# Editing a nanobody against a Hyphomicrobiales response regulator

The target is a response regulator from Hyphomicrobiales, possibly a single domain of it.

Target sequence: MDRTGSDSRPDDLKDRRVLIVEDEFFIAEDIAQAVQLLGGSVLGPVGDLSDALAMIARTPPDLAVLDINLSGEMVFPAAEELRRRGIPFVFQTGYSGGQLPAGPFATVPCWSKPYDVHELSRMLARMAE

Starting nanobody, numbered sequentially along the chain: QVQLAESGGGLVQAGGSLRLSCAASGRTSSLSAVGWFRQAPGKERDFVAGILLKTGTTYYADSVKGRFTITRDNYKNTLYLQMDSLKPEDTAVYYCKGRVKYDGSGTPEEVWGQGTLVTVSS

The two are predicted to dock like this:
Amino acid sequence: MDRTGSDSRPDDLKDRRVLIVEDEFFIAEDIAQAVQLLGGSVLGPVGDLSDALAMIARTPPDLAVLDINLSGEMVFPAAEELRRRGIPFVFQTGYSGGQLPAGPFATVPCWSKPYDVHELSRMLARMAE
Amino acid sequence: QVQLAESGGGLVQAGGSLRLSCAASGRTSSLSAVGWFRQAPGKERDFVAGILLKTGTTYYADSVKGRFTITRDNYKNTLYLQMDSLKPEDTAVYYCKGRVKYDGSGTPEEVWGQGTLVTVSS
Repeated sequence: MDRTGSDSRPDDLKDRRVLIVEDEFFIAEDIAQAVQLLGGSVLGPVGDLSDALAMIARTPPDLAVLDINLSGEMVFPAAEELRRRGIPFVFQTGYSGGQLPAGPFATVPCWSKPYDVHELSRMLARMAE
Repeated sequence: QVQLAESGGGLVQAGGSLRLSCAASGRTSSLSAVGWFRQAPGKERDFVAGILLKTGTTYYADSVKGRFTITRDNYKNTLYLQMDSLKPEDTAVYYCKGRVKYDGSGTPEEVWGQGTLVTVSS
């Protein structure tokens, strides 16, 4: 019998290292808190492409949340490196719209930037399934 | 349950420097993030800089990158904003804002300090 309530649970990310690539302070903090609430570990957060690539190389994550547009710099080189390594990830987009994923990333989930920790927790739990 | 108090504001010439302090008291371990905001006359409060306390990651608004630096003294529960190369457009009341750790219920709580005035004269 399934439990009633949320799809996320405190252990859903236990022992998982989650890379967060996000250049906006409040969004990065919201995602980090959601990861920690689910028992996961945060890598970063990092706010630009070069730091993201360095983090992937130094400490490969178990999964990642990628903001597509990092103050005018696109995250796709980091997404390509994660894909090459078989590391699951999702994209986030800004409210005003950025470049949408195409080509090898067309099937990667893409989420509008959430402002609600419950929505973030549900998204992260689904990623870990 | 947590209080924030800013200090260090004042009058400074363009090109000068100031260091602001944000001292936390009460249940300071409940904070997850602390940020600086500023409000110029007739404008809304704008983000200036912030720090995620667990990871130490810092963020800066584009208008202050390279000029402002966050540091902290965990022993004193105090966050500092070092402001260098000040410009007249940096004139504002500066506030620190804390976010309380989210425990899985409700909306994350926020707390503001009282503000400290920075005036940069040309």

All structures and outcomes here are computed predictions, not laboratory measurements.

## D103G, G104S and P108V

In the binder's CDR3, D103 grazes target L37, G104 grazes L37 and H118, and P108 has no lasting contact. Should this variant be prioritized over the starting design, our first baseline?

Result: No, predicted binding falls sharply, and no reliable pose emerges. These marginal contacts do not explain the loss, but exchanging glycines and a proline may reshape the loop.

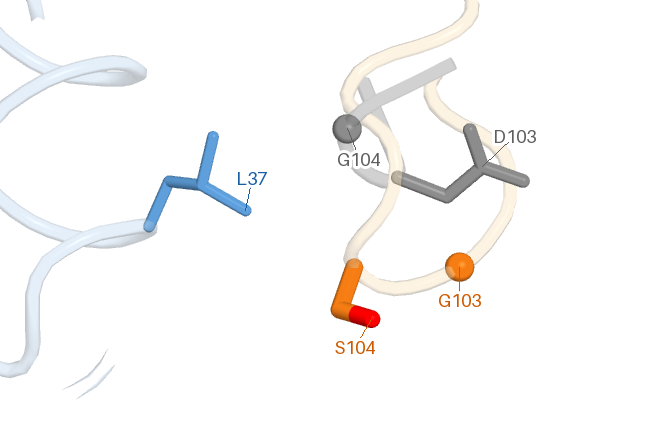
G104S and D103G laid onto the earlier pose near target L37, with old side chains gray, new ones orange and target residues blue. These views use one predicted model apiece and draw its polar contacts as dashes; some don't hold up in repeat predictions, and the text doesn't count them.

## Y59L, Y102L and G104W

Binder Y59, in CDR2, hydrogen-bonds to the target's E22 backbone and rests against D23, F25 and A28. In CDR3, Y102 hydrogen-bonds to target Q33 and H118 and touches L37 and V117, while G104 skims L37 and H118. Do these edits hurt predicted binding?

Result: Yes, severely, leaving the pose uncertain. Leucine lacks tyrosine's ring and hydroxyl, and tryptophan may crowd the loop, but the effects cannot be separated.

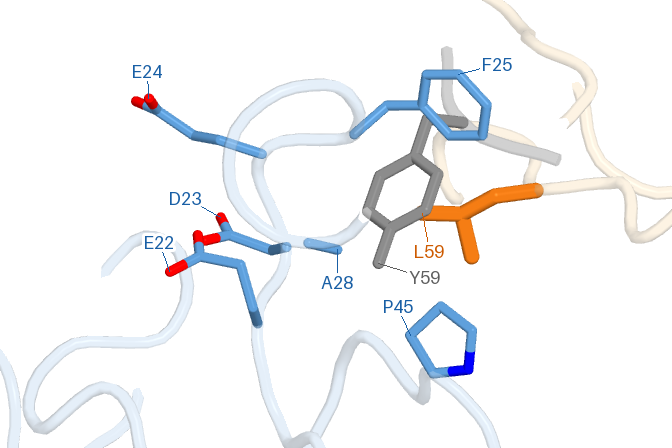
Y59L with target E22, D23, E24, F25, A28 and P45.

## L52I, T57S and K101R

In CDR2, binder L52 lies against target F25, E29 and P45, and T57 against P45. K101, in CDR3, brushes target Q33. How would you characterise the outcome?

Result: Predicted binding improves greatly, and this variant becomes the baseline. I52 and R101 keep their predecessors' contacts. S57 adds hydrogen bonds to the target's G44 and P45 backbone, and binder T55 also bonds to the G44 backbone. A smaller side chain at 57 may let CDR2 settle closer, though no edit is isolated.

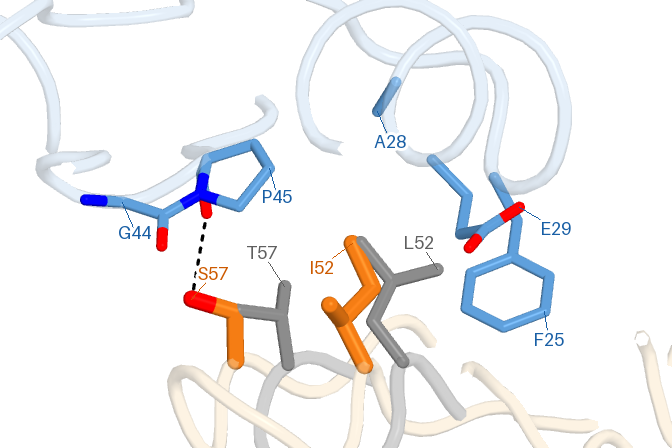
L52I and T57S with target F25, A28, E29, G44 and P45.

## I52V, S57G and R99G

Binder I52 covers target F25, E29 and P45, and S57 bonds to the G44 and P45 backbone. In CDR3, R99 touches target F26 and forms salt bridges with E29 and D30. Are these edits harmful or helpful to the modelled complex?

Result: Very harmful, with no dependable pose. Every edit shortens a contacting side chain, probably sacrificing packing, hydrogen bonding and charge pairing together.

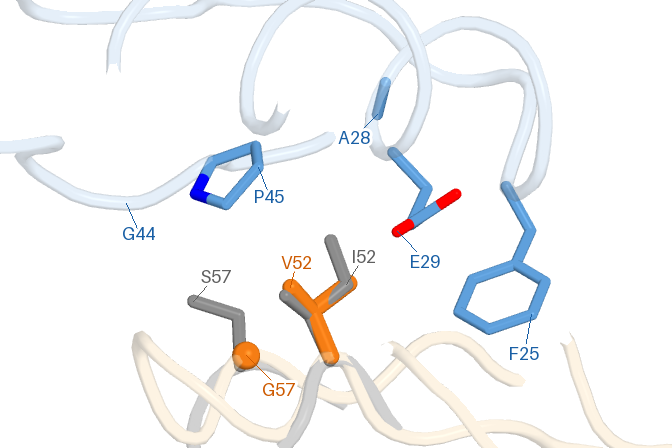
I52V and S57G laid onto the earlier pose, with target F25, A28, E29, G44 and P45.

## S57T, R101K and S105G

Binder S57 bonds to the target's G44 and P45 backbone. In CDR3, R101 only grazes target Q33, and S105 grazes H118. Is the predicted binding stronger, weaker or unchanged?

Result: Much weaker. T57 keeps the G44 bond but not the P45 bond. Binder T55 loses target V42 and G44, and R99 loses its salt bridge to E29. This suggests that S57, R101 or both matter to the earlier gain, although S105G clouds the comparison.

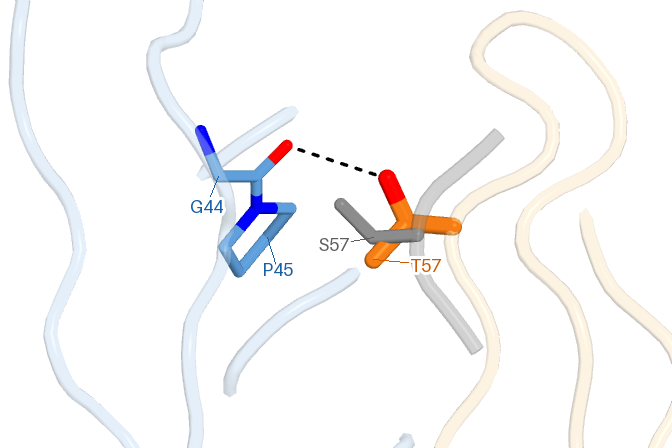
S57T with target G44 and P45.

## G106L

Binder G106, in CDR3, has no steady contact with the target. Is this variant predicted to bind better than, worse than or the same as the baseline?

Result: Better, and it becomes the new baseline. L106 nestles against target Q33, A34, L37, V117 and H118. Binder I52 gains target A28, T55 gains P45, and R99 bonds to the F26 backbone. Binder S32 and Y102 lose their bonds to Q33, and Y102 leaves V117. Covering this largely nonpolar helical patch with leucine probably outweighs those losses.

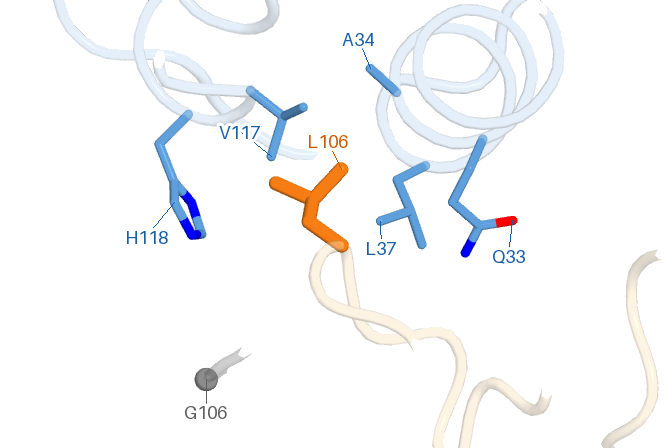
G106L with target Q33, A34, L37, V117 and H118, the old binder laid onto the new pose.

## R101D

In the current baseline, binder R101 forms salt bridges with target E29 and D30 and leans on Q33. Does this variant deserve priority?

Result: No, predicted binding drops steeply. D101 holds no steady contact, and binder S32 loses its bond to target E29, although P108 picks up Q33. The likely cause is that a short, negative side chain cannot pair with the acidic helix and may be repelled by it.

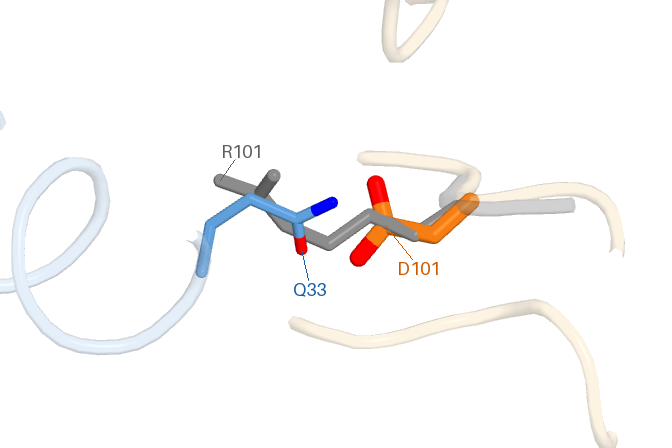
R101D with target Q33, the old binder laid onto the new pose.

## T55G

Binder T55, in CDR2, sits against target V42 and P45. Does the edit hurt predicted binding?

Result: No, it is essentially unchanged, and the baseline keeps T55. Glycine gives up these contacts, while binder Y59 gains target G47. The threonine's packing appears dispensable or easily offset.

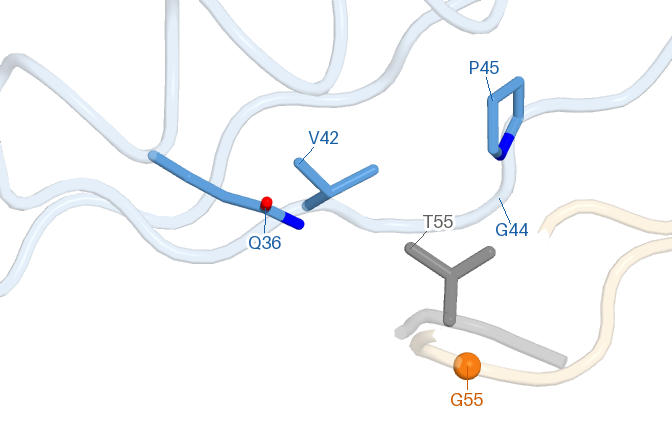
T55G with target Q36, V42, G44 and P45.

## I52E, S57G and Y59K

Binder I52 meets target F25, A28, E29 and P45, and S57 bonds to the P45 backbone. Y59 bonds to the E22 backbone and covers D23, F25 and A28. What outcome do you expect?

Result: Predicted binding is badly impaired. E52 sits beside the like-charged target E29, and G57 loses contact. K59 bonds to the D23 backbone but retains packing only with F25. Charge repulsion and thinner nonpolar contact plausibly both contribute.

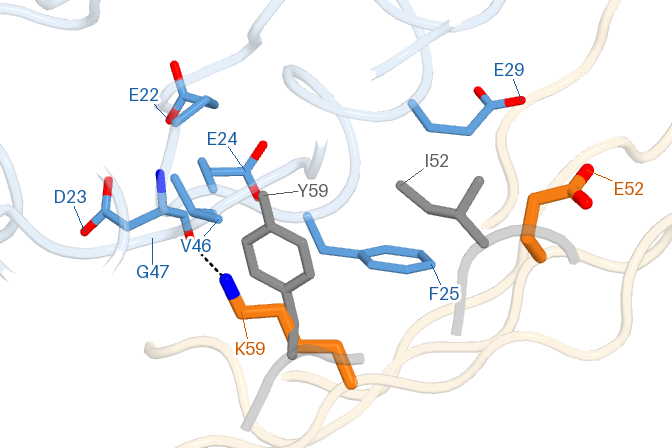
Y59K and I52E with target E22, D23, E24, F25, E29, V46 and G47.

## G50R, G104S and P108I

Binder G50, in CDR2, skims target F25. G104 now bonds through its backbone to target Q33, and P108 has no lasting partner. Do these edits help or harm the modelled complex?

Result: They harm it greatly, and no trustworthy pose is found. Arginine may not fit beside F25, and replacing glycine and proline may distort CDR3.

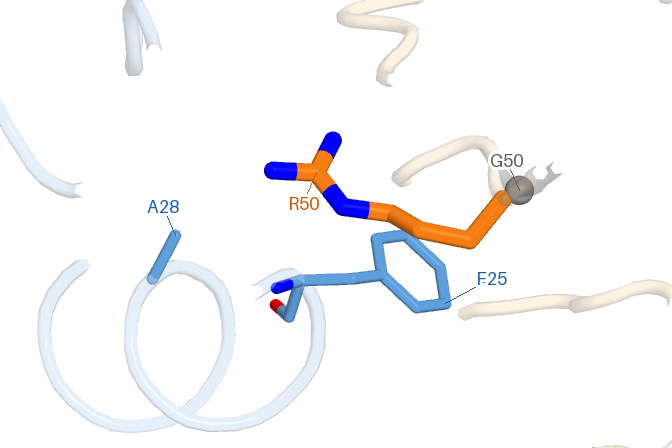
G50R laid onto the earlier pose, with target F25 and A28.

## V34I, R99L and P108F

Binder V34, in CDR1, hardly touches target F25, and P108 has no steady contact. R99 lies on target F26, bonds to its backbone and pairs with E29 and D30. Which prediction fits: stronger binder, weaker binder or no change?

Result: A much weaker binder, with an unresolved pose. Leucine cannot supply arginine's salt bridges, a plausible cause, though the other edits may contribute.

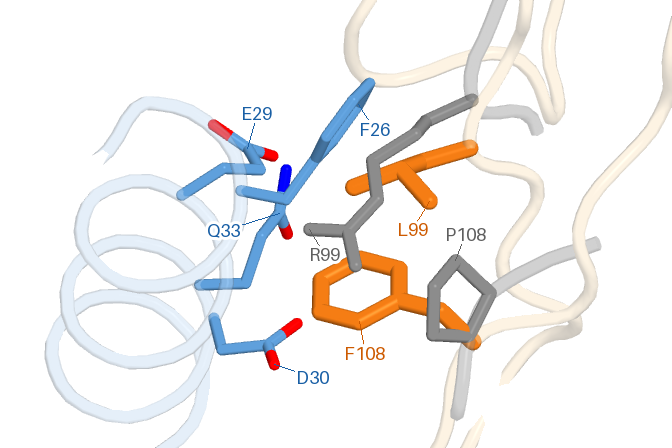
R99L and P108F with target F26, E29, D30 and Q33.

## T55S, Y59R and R99K

Binder T55 touches target V42 and P45. Y59 spans target E22, D23, F25 and A28, and R99 engages F26, E29 and D30. Is predicted binding better, worse or the same?

Result: Far worse, and the pose shifts. S55 loses contact. R59 bonds to the target's E22 and D23 backbone but leaves A28, while K99 keeps the D30 salt bridge but not the one to E29. Since T55G is tolerated, suspicion falls on 59 and 99, and positive charge alone may not suffice at 99.

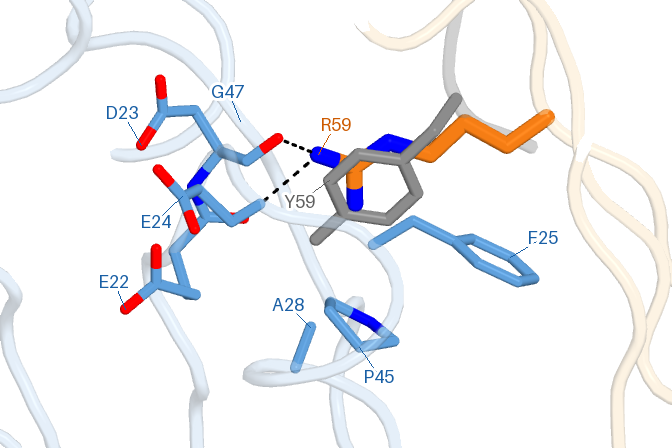
Y59R with target E22, D23, E24, F25, A28, P45 and G47.

## I51M, I52N and R99M

Binder I51, in CDR2, grazes target F25, while I52 rests on F25, A28, E29 and P45. R99 touches target F26 and pairs with E29 and D30. Should this variant be prioritized?

Result: No, predicted binding falls a long way. M51 still only grazes F25, and N52 bonds to E29 but abandons the other partners. M99 touches F26, E29 and D30 without salt bridges. New hydrogen bonds from binder S32 and R101 apparently cannot repay the lost packing and charge pairing.

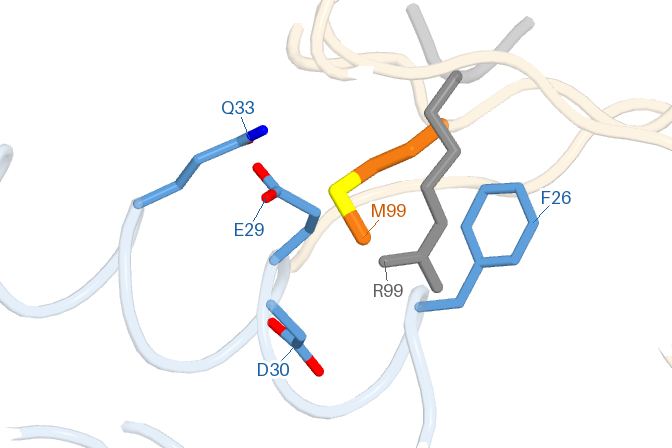
R99M with target F26, E29, D30 and Q33.

## S57Y

Binder S57 hydrogen-bonds to the target's P45 backbone. Does tyrosine here hurt predicted binding?

Result: Yes, greatly. Y57 presses against P45 without the hydrogen bond. Binder I52 loses target A28, and T55 loses V42 and P45. The ring probably props CDR2 away from a surface that a small, polar side chain can approach closely.

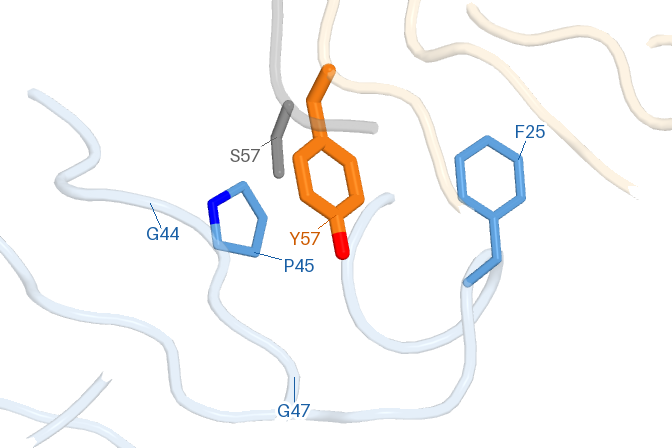
S57Y with target F25, G44, P45 and G47.

## G50Q, I52V and L106R

Binder G50 brushes target F25, and I52 covers F25, A28, E29 and P45. L106 occupies the patch formed by target Q33, A34, L37, V117 and H118. How would you describe the outcome?

Result: Predicted binding is severely impaired, and the binder adopts a different pose. Q50 bonds to the target's D23 and F25 backbone, V52 merely grazes D23 and S71, and R106 has no steady contact. Bulk at 50 and charge at the nonpolar patch could each disfavor the previous arrangement.

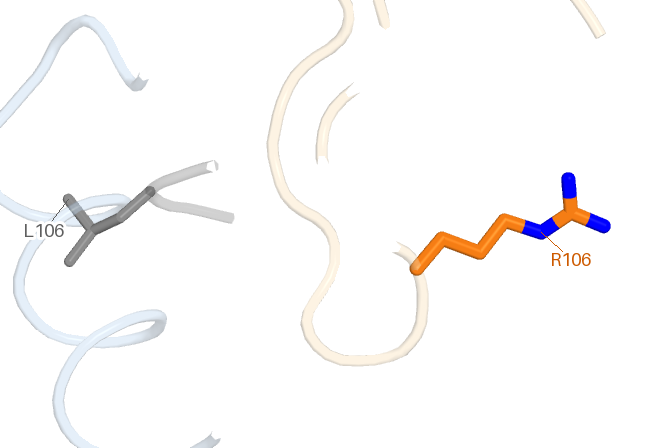
L106R with the old binder laid onto the new pose, where no target residue is close enough to be drawn.

## G35W, K54T and L106F

Binder G35, in CDR1, barely reaches target F25, and K54, in CDR2, lies against Q36. L106 covers the patch around target L37 and V117. Are these edits helpful or harmful to the modelled complex?

Result: Strongly harmful, leaving no credible pose. Tryptophan may overfill the space near F25 or disturb the nanobody's fold, so phenylalanine at 106 cannot be judged on its own.

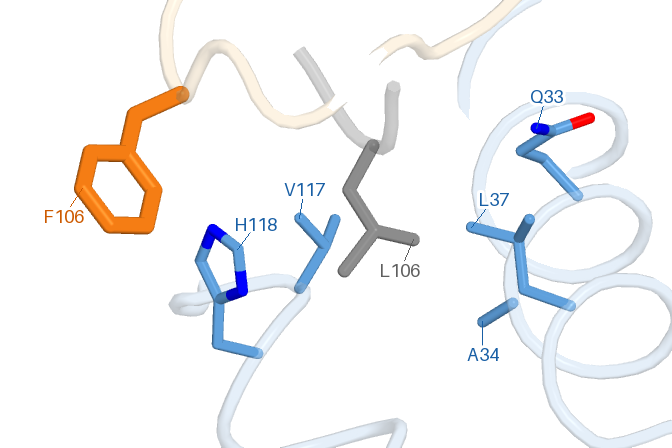
L106F laid onto the earlier pose, with target Q33, A34, L37, V117 and H118.

## K54G

Binder K54 rests against target Q36. Is the variant predicted to be stronger, weaker or unchanged?

Result: Essentially unchanged, so the baseline keeps K54. G54 only brushes Q36, suggesting that the lysine's contact adds little.

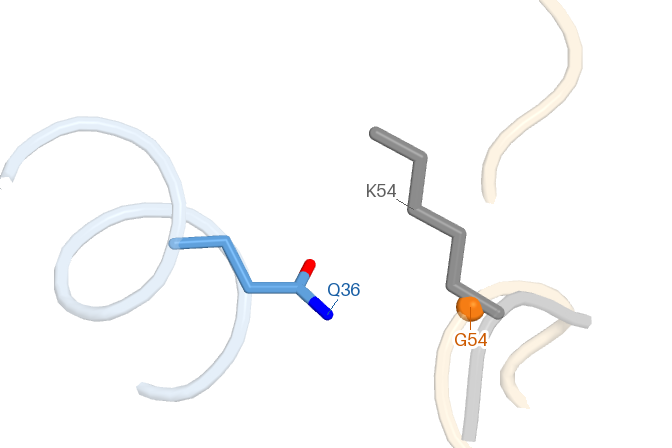
K54G with target Q36.

## The final design

The best design carries L52I, T57S, K101R and G106L. It is predicted to bind far better than the starting nanobody, and its interface is modelled with confidence.

Final sequence: QVQLAESGGGLVQAGGSLRLSCAASGRTSSLSAVGWFRQAPGKERDFVAGIILKTGSTYYADSVKGRFTITRDNYKNTLYLQMDSLKPEDTAVYYCKGRVRYDGSLTPEEVWGQGTLVTVSS

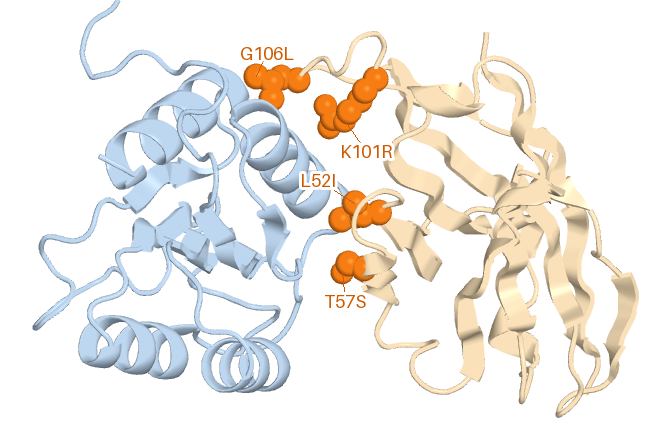
The whole final complex, with the target pale blue, the binder pale orange and side chains that differ from the start as orange spheres.

## What this target wants from a binder

The predictions favor positive charge opposite target E29 and D30, supplied by arginines at binder positions 99 and 101. Reversing the charge at 101 is very costly by itself, and every variant replacing R99 fares badly, though always with other edits.

They also favor nonpolar cover. Leucine at binder 106 suits the patch around target A34, L37 and V117. Binder A33, F47, I52 and Y59 surround target F25, while F37 and K97 meet F26. Isoleucine at 52 and tyrosine at 59 appear preferable to the polar or shorter replacements tried, although neither is tested alone.

At binder 57, the predictions favor a small serine that bonds to the target's P45 backbone, whereas positions 54 and 55 each tolerate glycine. They disfavor an aromatic ring at 57 and acidic side chains near target E29. More tentatively, they argue against enlarging binder G35, G50 or G104, or replacing P108.